Mutants of an antibody Fv against the kinase RsbW

Target, RsbW from Pseudoxanthobacter: MVDAIDLTVPAEIGALDAVHDSIHAFSRRHGLAPRTSYALELVVDEFMTNVVEHGYEGLEPGPVSLLVTMVDGVIQGEIADEGHAFDPTAAPEPDITSDVAERAVGGLGVHLSRHLLDSLDYRRAGIRNIVRFRLTPQPT
Starting antibody Fv, heavy and light: VH: EVQLVESGGGLVQPGRSLRLSCAASGFTDEFWFTHWVRQVPGKGLEWVSGIGEDFPFRGYVKSVKGRFTISRDNAKNSLYLQMNSLRAEDTALYYCVKQDGTPEDFGPFYSWGQGTLVTVSS VL: DIQMTQSPSTLSASVGDRVTITCRASQSVIYRVAWYQQKPGKAPKFLIYKTSKLERGTPSRFSGSGDGTEFSLTISSLQPDDFATYYCLETSFLVMTFGQGTKVEIK

Predicted complex (target, then binder):
Amino acid sequence: MVDAIDLTVPAEIGALDAVHDSIHAFSRRHGLAPRTSYALELVVDEFMTNVVEHGYEGLEPGPVSLLVTMVDGVIQGEIADEGHAFDPTAAPEPDITSDVAERAVGGLGVHLSRHLLDSLDYRRAGIRNIVRFRLTPQPT
Amino acid sequence: EVQLVESGGGLVQPGRSLRLSCAASGFTDEFWFTHWVRQVPGKGLEWVSGIGEDFPFRGYVKSVKGRFTISRDNAKNSLYLQMNSLRAEDTALYYCVKQDGTPEDFGPFYSWGQGTLVTVSS
Amino acid sequence: DIQMTQSPSTLSASVGDRVTITCRASQSVIYRVAWYQQKPGKAPKFLIYKTSKLERGTPSRFSGSGDGTEFSLTISSLQPDDFATYYCLETSFLVMTFGQGTKVEIK
């Protein structure tokens, strides 16, 4: 099936609309339940905005790619960039009573993503940061 | 067209407890988070606490951490705020707030109740 | 911690004026800024989300702009219904962080 998302955009806020539009189109094509569609968009938004804000700090915006496929009924995603080596999944698990005034913006988003996903992992391959995730759709 | 109705406010002495309730009605497909927000009359808005719909996550502003507890009862479509060890500075109008929007809009498509007044004084 | 700082605190204006309210974040909030309007005795009313997108029912005289740490709300031609207090807001799913508000008063 060729109903995948396969995008590469510059690491800029202005490029994120195309990413969101692709997620919405993917959700409609696969008839995703509302909760599954929400989870996919939250996860992609969290990791894409992490690259936009931090991945190329002090550099010209470089490429960030998004690949999303449906394989054997499971959504599989990959977000990759060529920015500074940085593992966004290494954030400590927050205390459920955490003082929000002291938090970094991205830390809560990563933790939320872990609760939504079947799996989430990071690796550095050469000059690329690669975040991979799996999400099992809810029955319709 | 989510409608939110807060209740449980009143006058209490410092050190006492009070439980606020928020009953939600109306249909919404797309809310993830609910919150308590307070406002001292004539002053600005202050976020107090938030909870994810199906998550164990709870957030609290520093001044209430350890004293207030947010909770949900999904069967009753209700949000609660248990307020212990109340202080004069907790005096405010307390709003129940629900995010009501699509995932692409992770902005504050928030539905607000009318508020319930809590007064903490001797 | 993240703080949202609005200016001015109070703004006096006449019907027909163009007014601009600014909001600065202590850290980058990317585009996750919204604007609310509140009149005395009423709950806040949502106007703008994602920095510049108008909520359904928001008059076109309202516009938002900015990114990163600097954001603004502009009313191109102030109407009698627009005399109110305006708040900027940042969200991160579990938390709402408000600016202190800007009161727009009749001159």

RsbW is a serine/threonine-protein kinase, and the sequence shown may be one domain of it. Residues were numbered sequentially along each chain, not by an antibody scheme. Both the structures and the verdicts below were computed; nobody measured binding.

The antibody sat on a helical face of the target with a loop beside it. Oily target residues (I13, L16, Y38, L42, L112, L116) lay among acids (D17, D21, E41, D45, E53) and bases (R35, R103). In the starting design, heavy W32 packed against target Y38, heavy D54 paired with R35, and heavy F55 covered L112 and L116. Light Y31 packed on I13 and L16 and hydrogen-bonded to D45, while light V95 rested on V100 and R103 of the loop. This design was the first current lead.

The first mutant was heavy F33R/light E90T. Heavy F33 made only slight contact with target L112, and light E90 had no lasting partner. With heavy F33R/light E90T, the affinity of the binder for the target was predicted to fall, so the lead was unchanged. Neither new side chain could be placed reliably. Arginine's charge probably suited oily L112 poorly, though the two mutations were not separated.

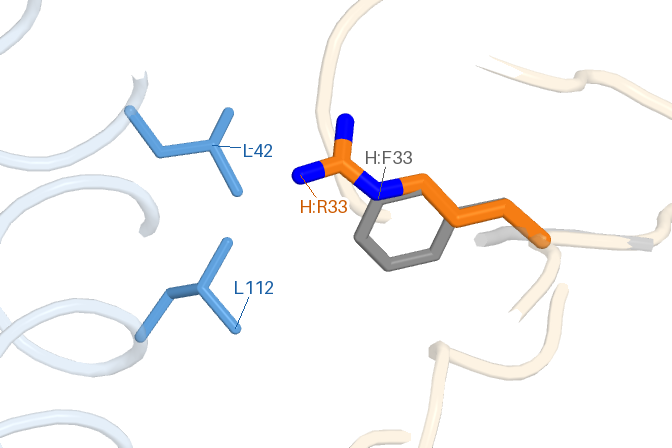
Heavy F33R near target L42 and L112, with the old side chain in gray, the new one in orange and the target's residues in blue. Each close-up shows one of several predicted models, with close polar atoms joined by dashes; the text goes by what most predictions agree on, which may be fewer bonds.

Next came light E90H alone, at the same light-chain position, where the glutamate still had no steady partner. Here was the call for E90H: binding was predicted to be down, and the lead stood. The histidine's position was uncertain, and the contacts did not explain the result. Loss of the negative charge was one possibility.

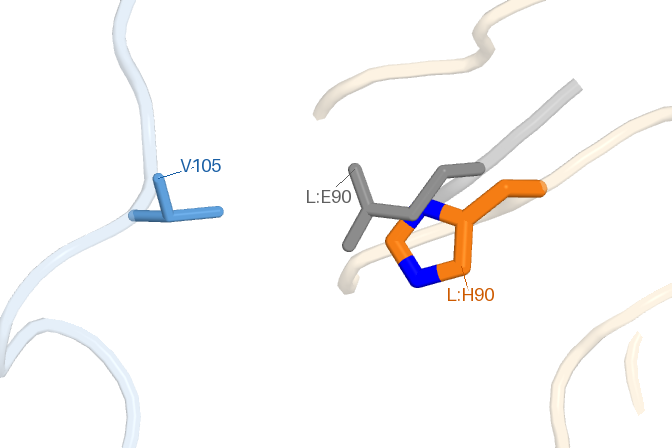
Light E90H, drawn with target V105.

The third mutant carried light S28T. Serine 28 hydrogen-bonded to target E53. Predicted binding with S28T worsened, and serine was kept. The modelled threonine had no dependable placement. Since threonine also has a hydroxyl, its extra methyl group may have been the problem.

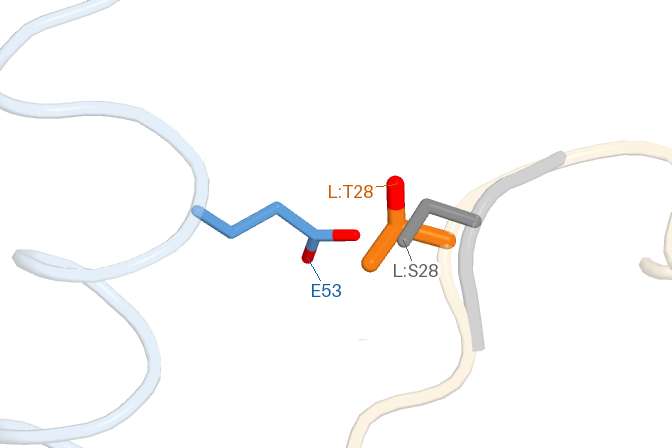
Light S28T beside target E53, with the mutant laid onto the earlier pose.

Light I30Y/Y31W changed two neighbors at once. I30 packed on target I13, T49 and E53; Y31 packed on I13 and L16 and hydrogen-bonded to D45. With I30Y/Y31W, the affinity of the binder for the target was expected to fall, and the lead did not change. Neither new ring was placed with certainty. Both side chains were larger than the ones they replaced, so crowding was a plausible cause, but the pair could not say which mutation mattered.

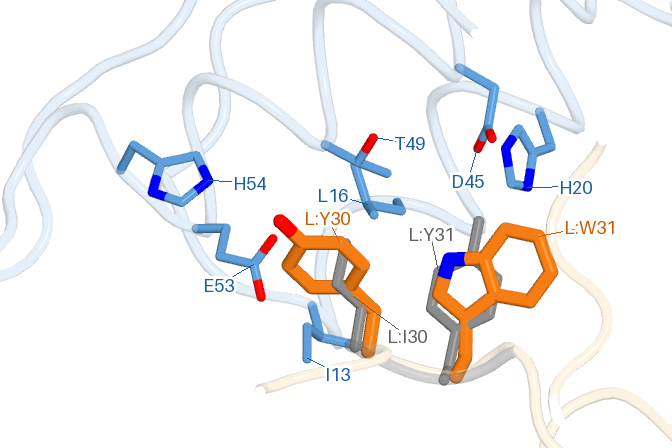
Light I30Y and Y31W among target I13, L16, H20, D45, T49, E53 and H54, laid onto the earlier pose.

Light E90V returned to position 90, this time with a small oily side chain in place of the unpartnered glutamate. The call for E90V was that predicted binding was down, and glutamate remained. Valine's pose was unclear too. Threonine, histidine and valine all lacked glutamate's acid group, which fits a role for its charge, although the threonine had been tried only alongside heavy F33R.

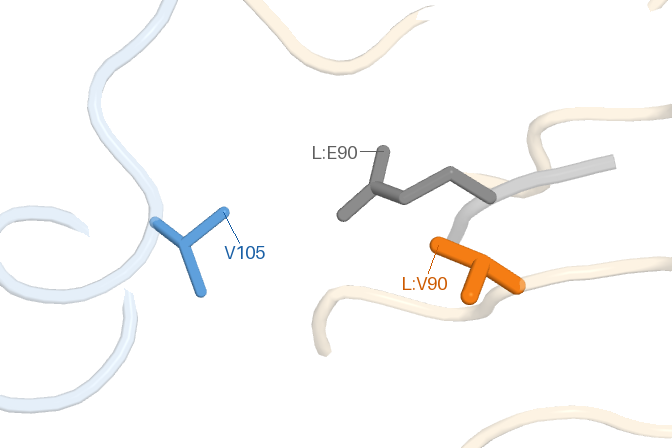
Light E90V, drawn with target V105.

Heavy W32F/light K53R paired a smaller aromatic ring with a swap of one basic residue for another. W32 packed on target Y38, and light K53 came only marginally close to D17. Predicted binding with W32F/K53R improved, and this mutant became the current lead. F32 now packed on R35, Y38 and A39, while R53 formed salt bridges with D17 and D21. Elsewhere, light K50 gained a salt bridge with E41, and light S28 lost its hydrogen bond to E53. The stronger pairing of R53 with two acids was a likely contributor, but the mutations were not tested apart.

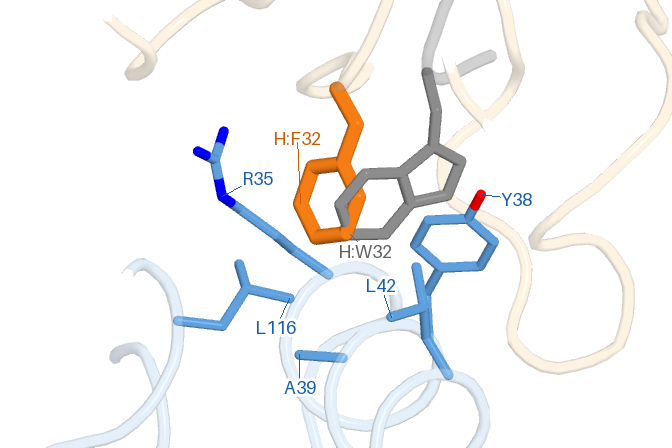
Heavy W32F near target R35, Y38, A39, L42 and L116.

Light Y31W was then made alone on the new lead. There Y31 packed on target I13, L16, D45 and T49 and hydrogen-bonded to both H20 and D45. With Y31W, the affinity of the binder for the target was predicted to fall steeply, and tyrosine stayed. Tryptophan had no trustworthy pose. It is bulkier and lacks tyrosine's hydroxyl, and either difference could have cost those contacts.

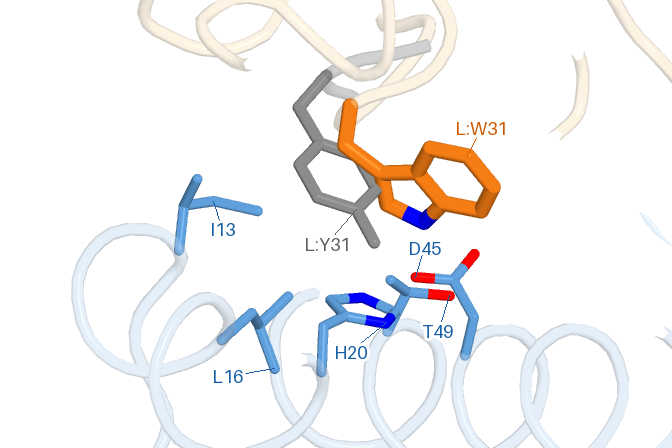
Light Y31W among target I13, L16, H20, D45 and T49, laid onto the earlier pose.

Heavy F55V/F106Y/light Y31I made three changes. Heavy F55 packed on target L112, H115 and L116, heavy F106 lightly met Y38 and E41, and light Y31 held the contacts just described. The call for F55V/F106Y/Y31I was that predicted binding was far down, and none of the three was kept. No new side chain was reliably placed. Valine and isoleucine both gave up an aromatic ring, a probable loss of packing, but the blame could not be divided.

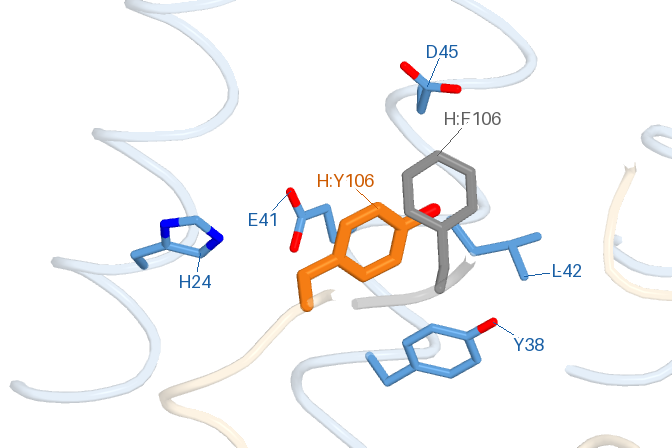
Heavy F106Y near target H24, Y38, E41, L42 and D45, laid onto the earlier pose.

Heavy F32G/E104A stripped down two heavy-chain positions. F32 packed on target R35, Y38 and A39; E104 had no steady contact in this lead. Predicted binding with F32G/E104A worsened, and the lead held. Both replacements were poorly defined in the model. Glycine has no side chain to pack with, which probably hurt, though E104A was never tested by itself.

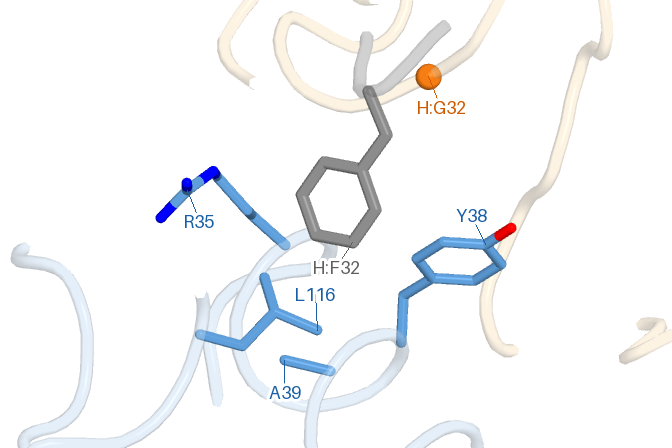
Heavy F32G near target R35, Y38, A39 and L116.

Light Y31L put a smaller, oily side chain where tyrosine packed on the target's I13, L16, D45 and T49 and hydrogen-bonded to H20 and D45. With Y31L, the affinity of the binder for the target was predicted to fall, though less severely than with Y31W, and tyrosine was retained. Leucine's placement was unsure. It can pack against oil but cannot form tyrosine's side-chain hydrogen bonds, which likely explained the loss.

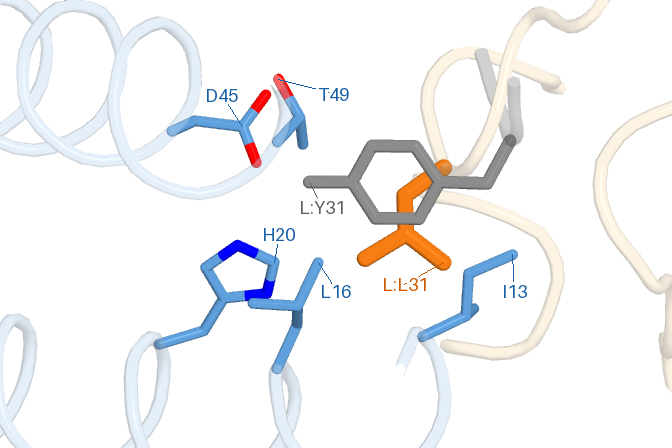
Light Y31L near target I13, L16, H20, D45 and T49.

Heavy F106Y came back, now alone. The phenylalanine had only light contact with target Y38 and E41. The call for F106Y was that predicted binding was up, and the mutant became the current lead. Y106 packed on H24, S27, R28, L32, P34 and S37, and its side chain hydrogen-bonded to the backbone of S27 and L32. The added hydroxyl probably helped by making bonds phenylalanine cannot. This also suggested that F106Y was not what sank the earlier triple mutant.

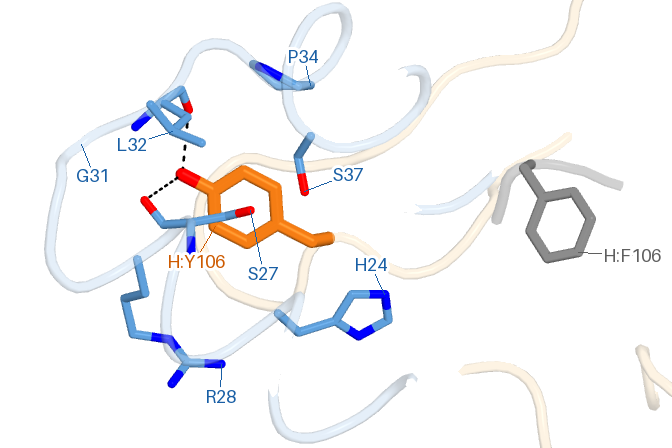
Heavy F106Y among target H24, S27, R28, G31, L32, P34 and S37, with the old binder laid onto the new pose.

Heavy D54P/F55I/light Y31I followed. Heavy D54 formed a salt bridge with target R35, heavy F55 packed on L112, H115 and L116, and light Y31 kept its contacts with I13, L16, H20, D45 and T49. Predicted binding with D54P/F55I/Y31I worsened greatly, and the lead was unchanged. None of the new side chains had a dependable pose. Proline cannot carry the charge that paired with R35, a likely part of the loss, but the three effects stayed tangled.

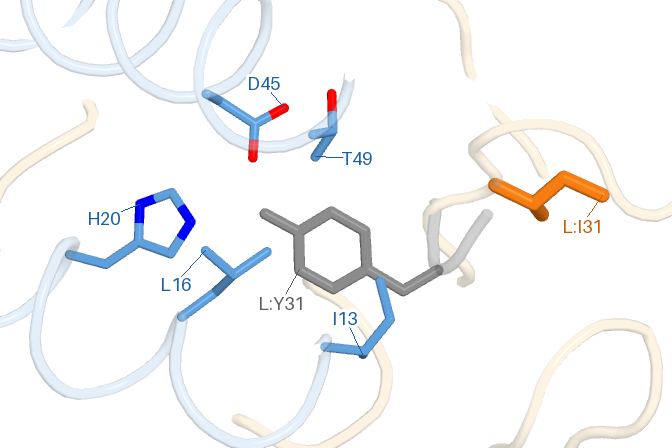
Light Y31I near target I13, L16, H20, D45 and T49, laid onto the earlier pose.

Heavy R58K/G101V/light Y31I again mixed the two chains. Heavy R58 lay loosely near target S98 and V100, heavy G101 near P34, and light Y31 remained in its place by H20 and D45. With R58K/G101V/Y31I, the affinity of the binder for the target was predicted to fall, so nothing was carried forward. K58 stayed loosely placed by the loop and V101 packed on P34 and Y38, but I31 had no lasting contact. The loss of tyrosine's polar and aromatic contacts was the likeliest cause, though not an isolated one.

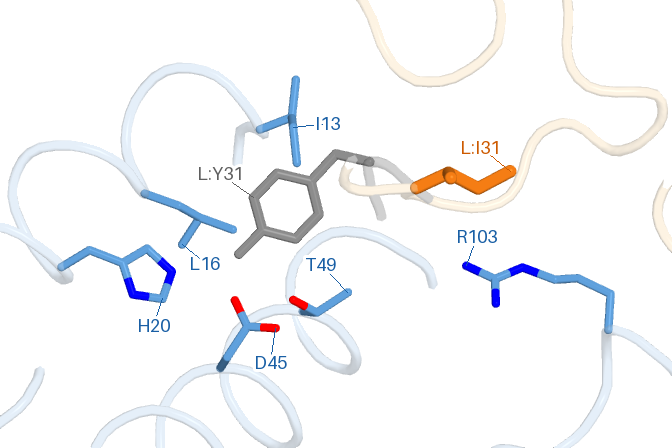
Light Y31I near target I13, L16, H20, D45, T49 and R103.

Heavy G101V/G107E/light S92H kept tyrosine at light 31. G101 sat close to target P34, heavy G107 close to H24, and light S92 had no steady partner in this lead. The call for G101V/G107E/S92H was that predicted binding was up, and all three entered the current lead. V101 packed on P34 and Y38, E107 hydrogen-bonded to H24, and H92 hydrogen-bonded to E46. Light S28 also regained its bond to E53, while a backbone bond from heavy D105 to H24 disappeared. New side chains where glycine had none probably helped, but no single mutation could claim the gain.

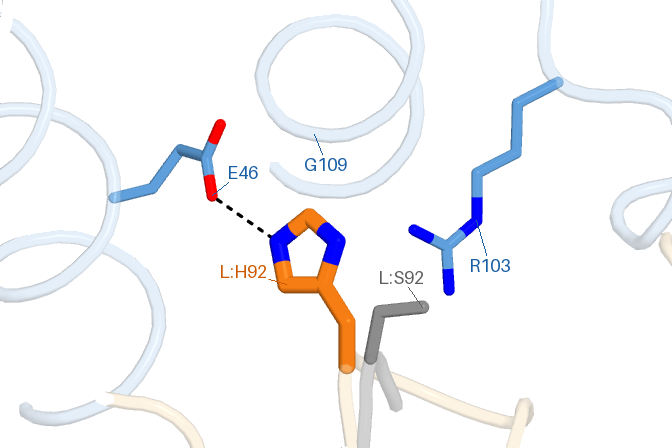
Light S92H near target E46, R103 and G109.

Heavy E30D/D54P altered two positions near target P34 and R35. E30 packed on P34, and D54 formed a salt bridge with R35. Predicted binding with E30D/D54P worsened greatly, and the lead stood. D30 had only a faint contact with R35, P54 had no steady one, and heavy Q99 lost its contacts with Y38. The missing charge opposite R35 was a likely cause, though the shorter D30 may have contributed.

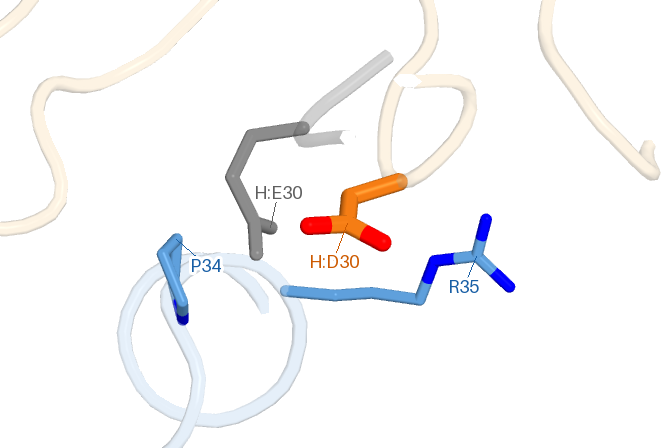
Heavy E30D near target P34 and R35.

The best design overall was therefore the G101V/G107E/S92H mutant, which also carried heavy W32F and F106Y and light K53R. Its predicted binding was far better than that of the starting antibody.

Best design, heavy and light: VH: EVQLVESGGGLVQPGRSLRLSCAASGFTDEFFFTHWVRQVPGKGLEWVSGIGEDFPFRGYVKSVKGRFTISRDNAKNSLYLQMNSLRAEDTALYYCVKQDVTPEDYEPFYSWGQGTLVTVSS VL: DIQMTQSPSTLSASVGDRVTITCRASQSVIYRVAWYQQKPGKAPKFLIYKTSRLERGTPSRFSGSGDGTEFSLTISSLQPDDFATYYCLETHFLVMTFGQGTKVEIK

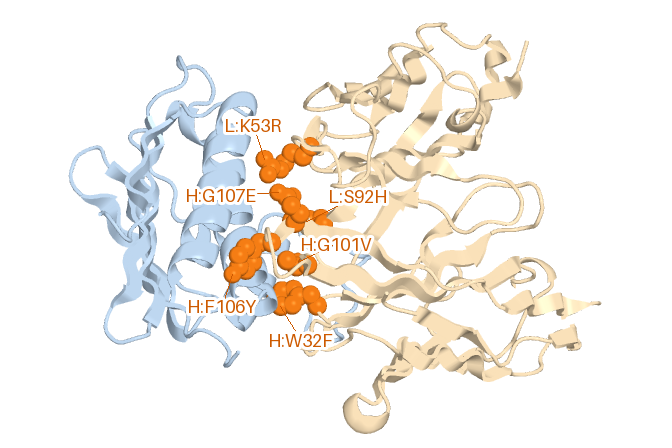
The whole final complex, with the target in pale blue, the binder in pale orange and the side chains that differ from the start as orange spheres.

Taken together, the predictions favored a binder that matched both the oil and the charge of this site. Light 31 was the clearest case: it called for tyrosine, which could pack on I13 and L16 and hydrogen-bond to H20 and D45. Tryptophan and leucine each failed there alone, and isoleucine appeared only in losing combinations. Heavy 106 also favored tyrosine, whose gain over phenylalanine was seen in isolation.

Other lessons carried more doubt. Heavy 32 seemed to want an aromatic ring against Y38, and light 53 an arginine facing D17 and D21. Heavy 54 favored an acid opposite R35, since both mutants with proline there did far worse, and heavy 55 favored phenylalanine over L112, H115 and L116. Valine at heavy 101, glutamate at heavy 107 and histidine at light 92 were supported only as a group. Light 90 was best left as glutamate, which paired with R103 in the final model, and light 28 as serine.

The predictions advised against swapping tyrosine at light 31 for a purely oily side chain, removing the acid at heavy 54 or light 90, and, more tentatively, placing a positive charge at heavy 33 beside L112.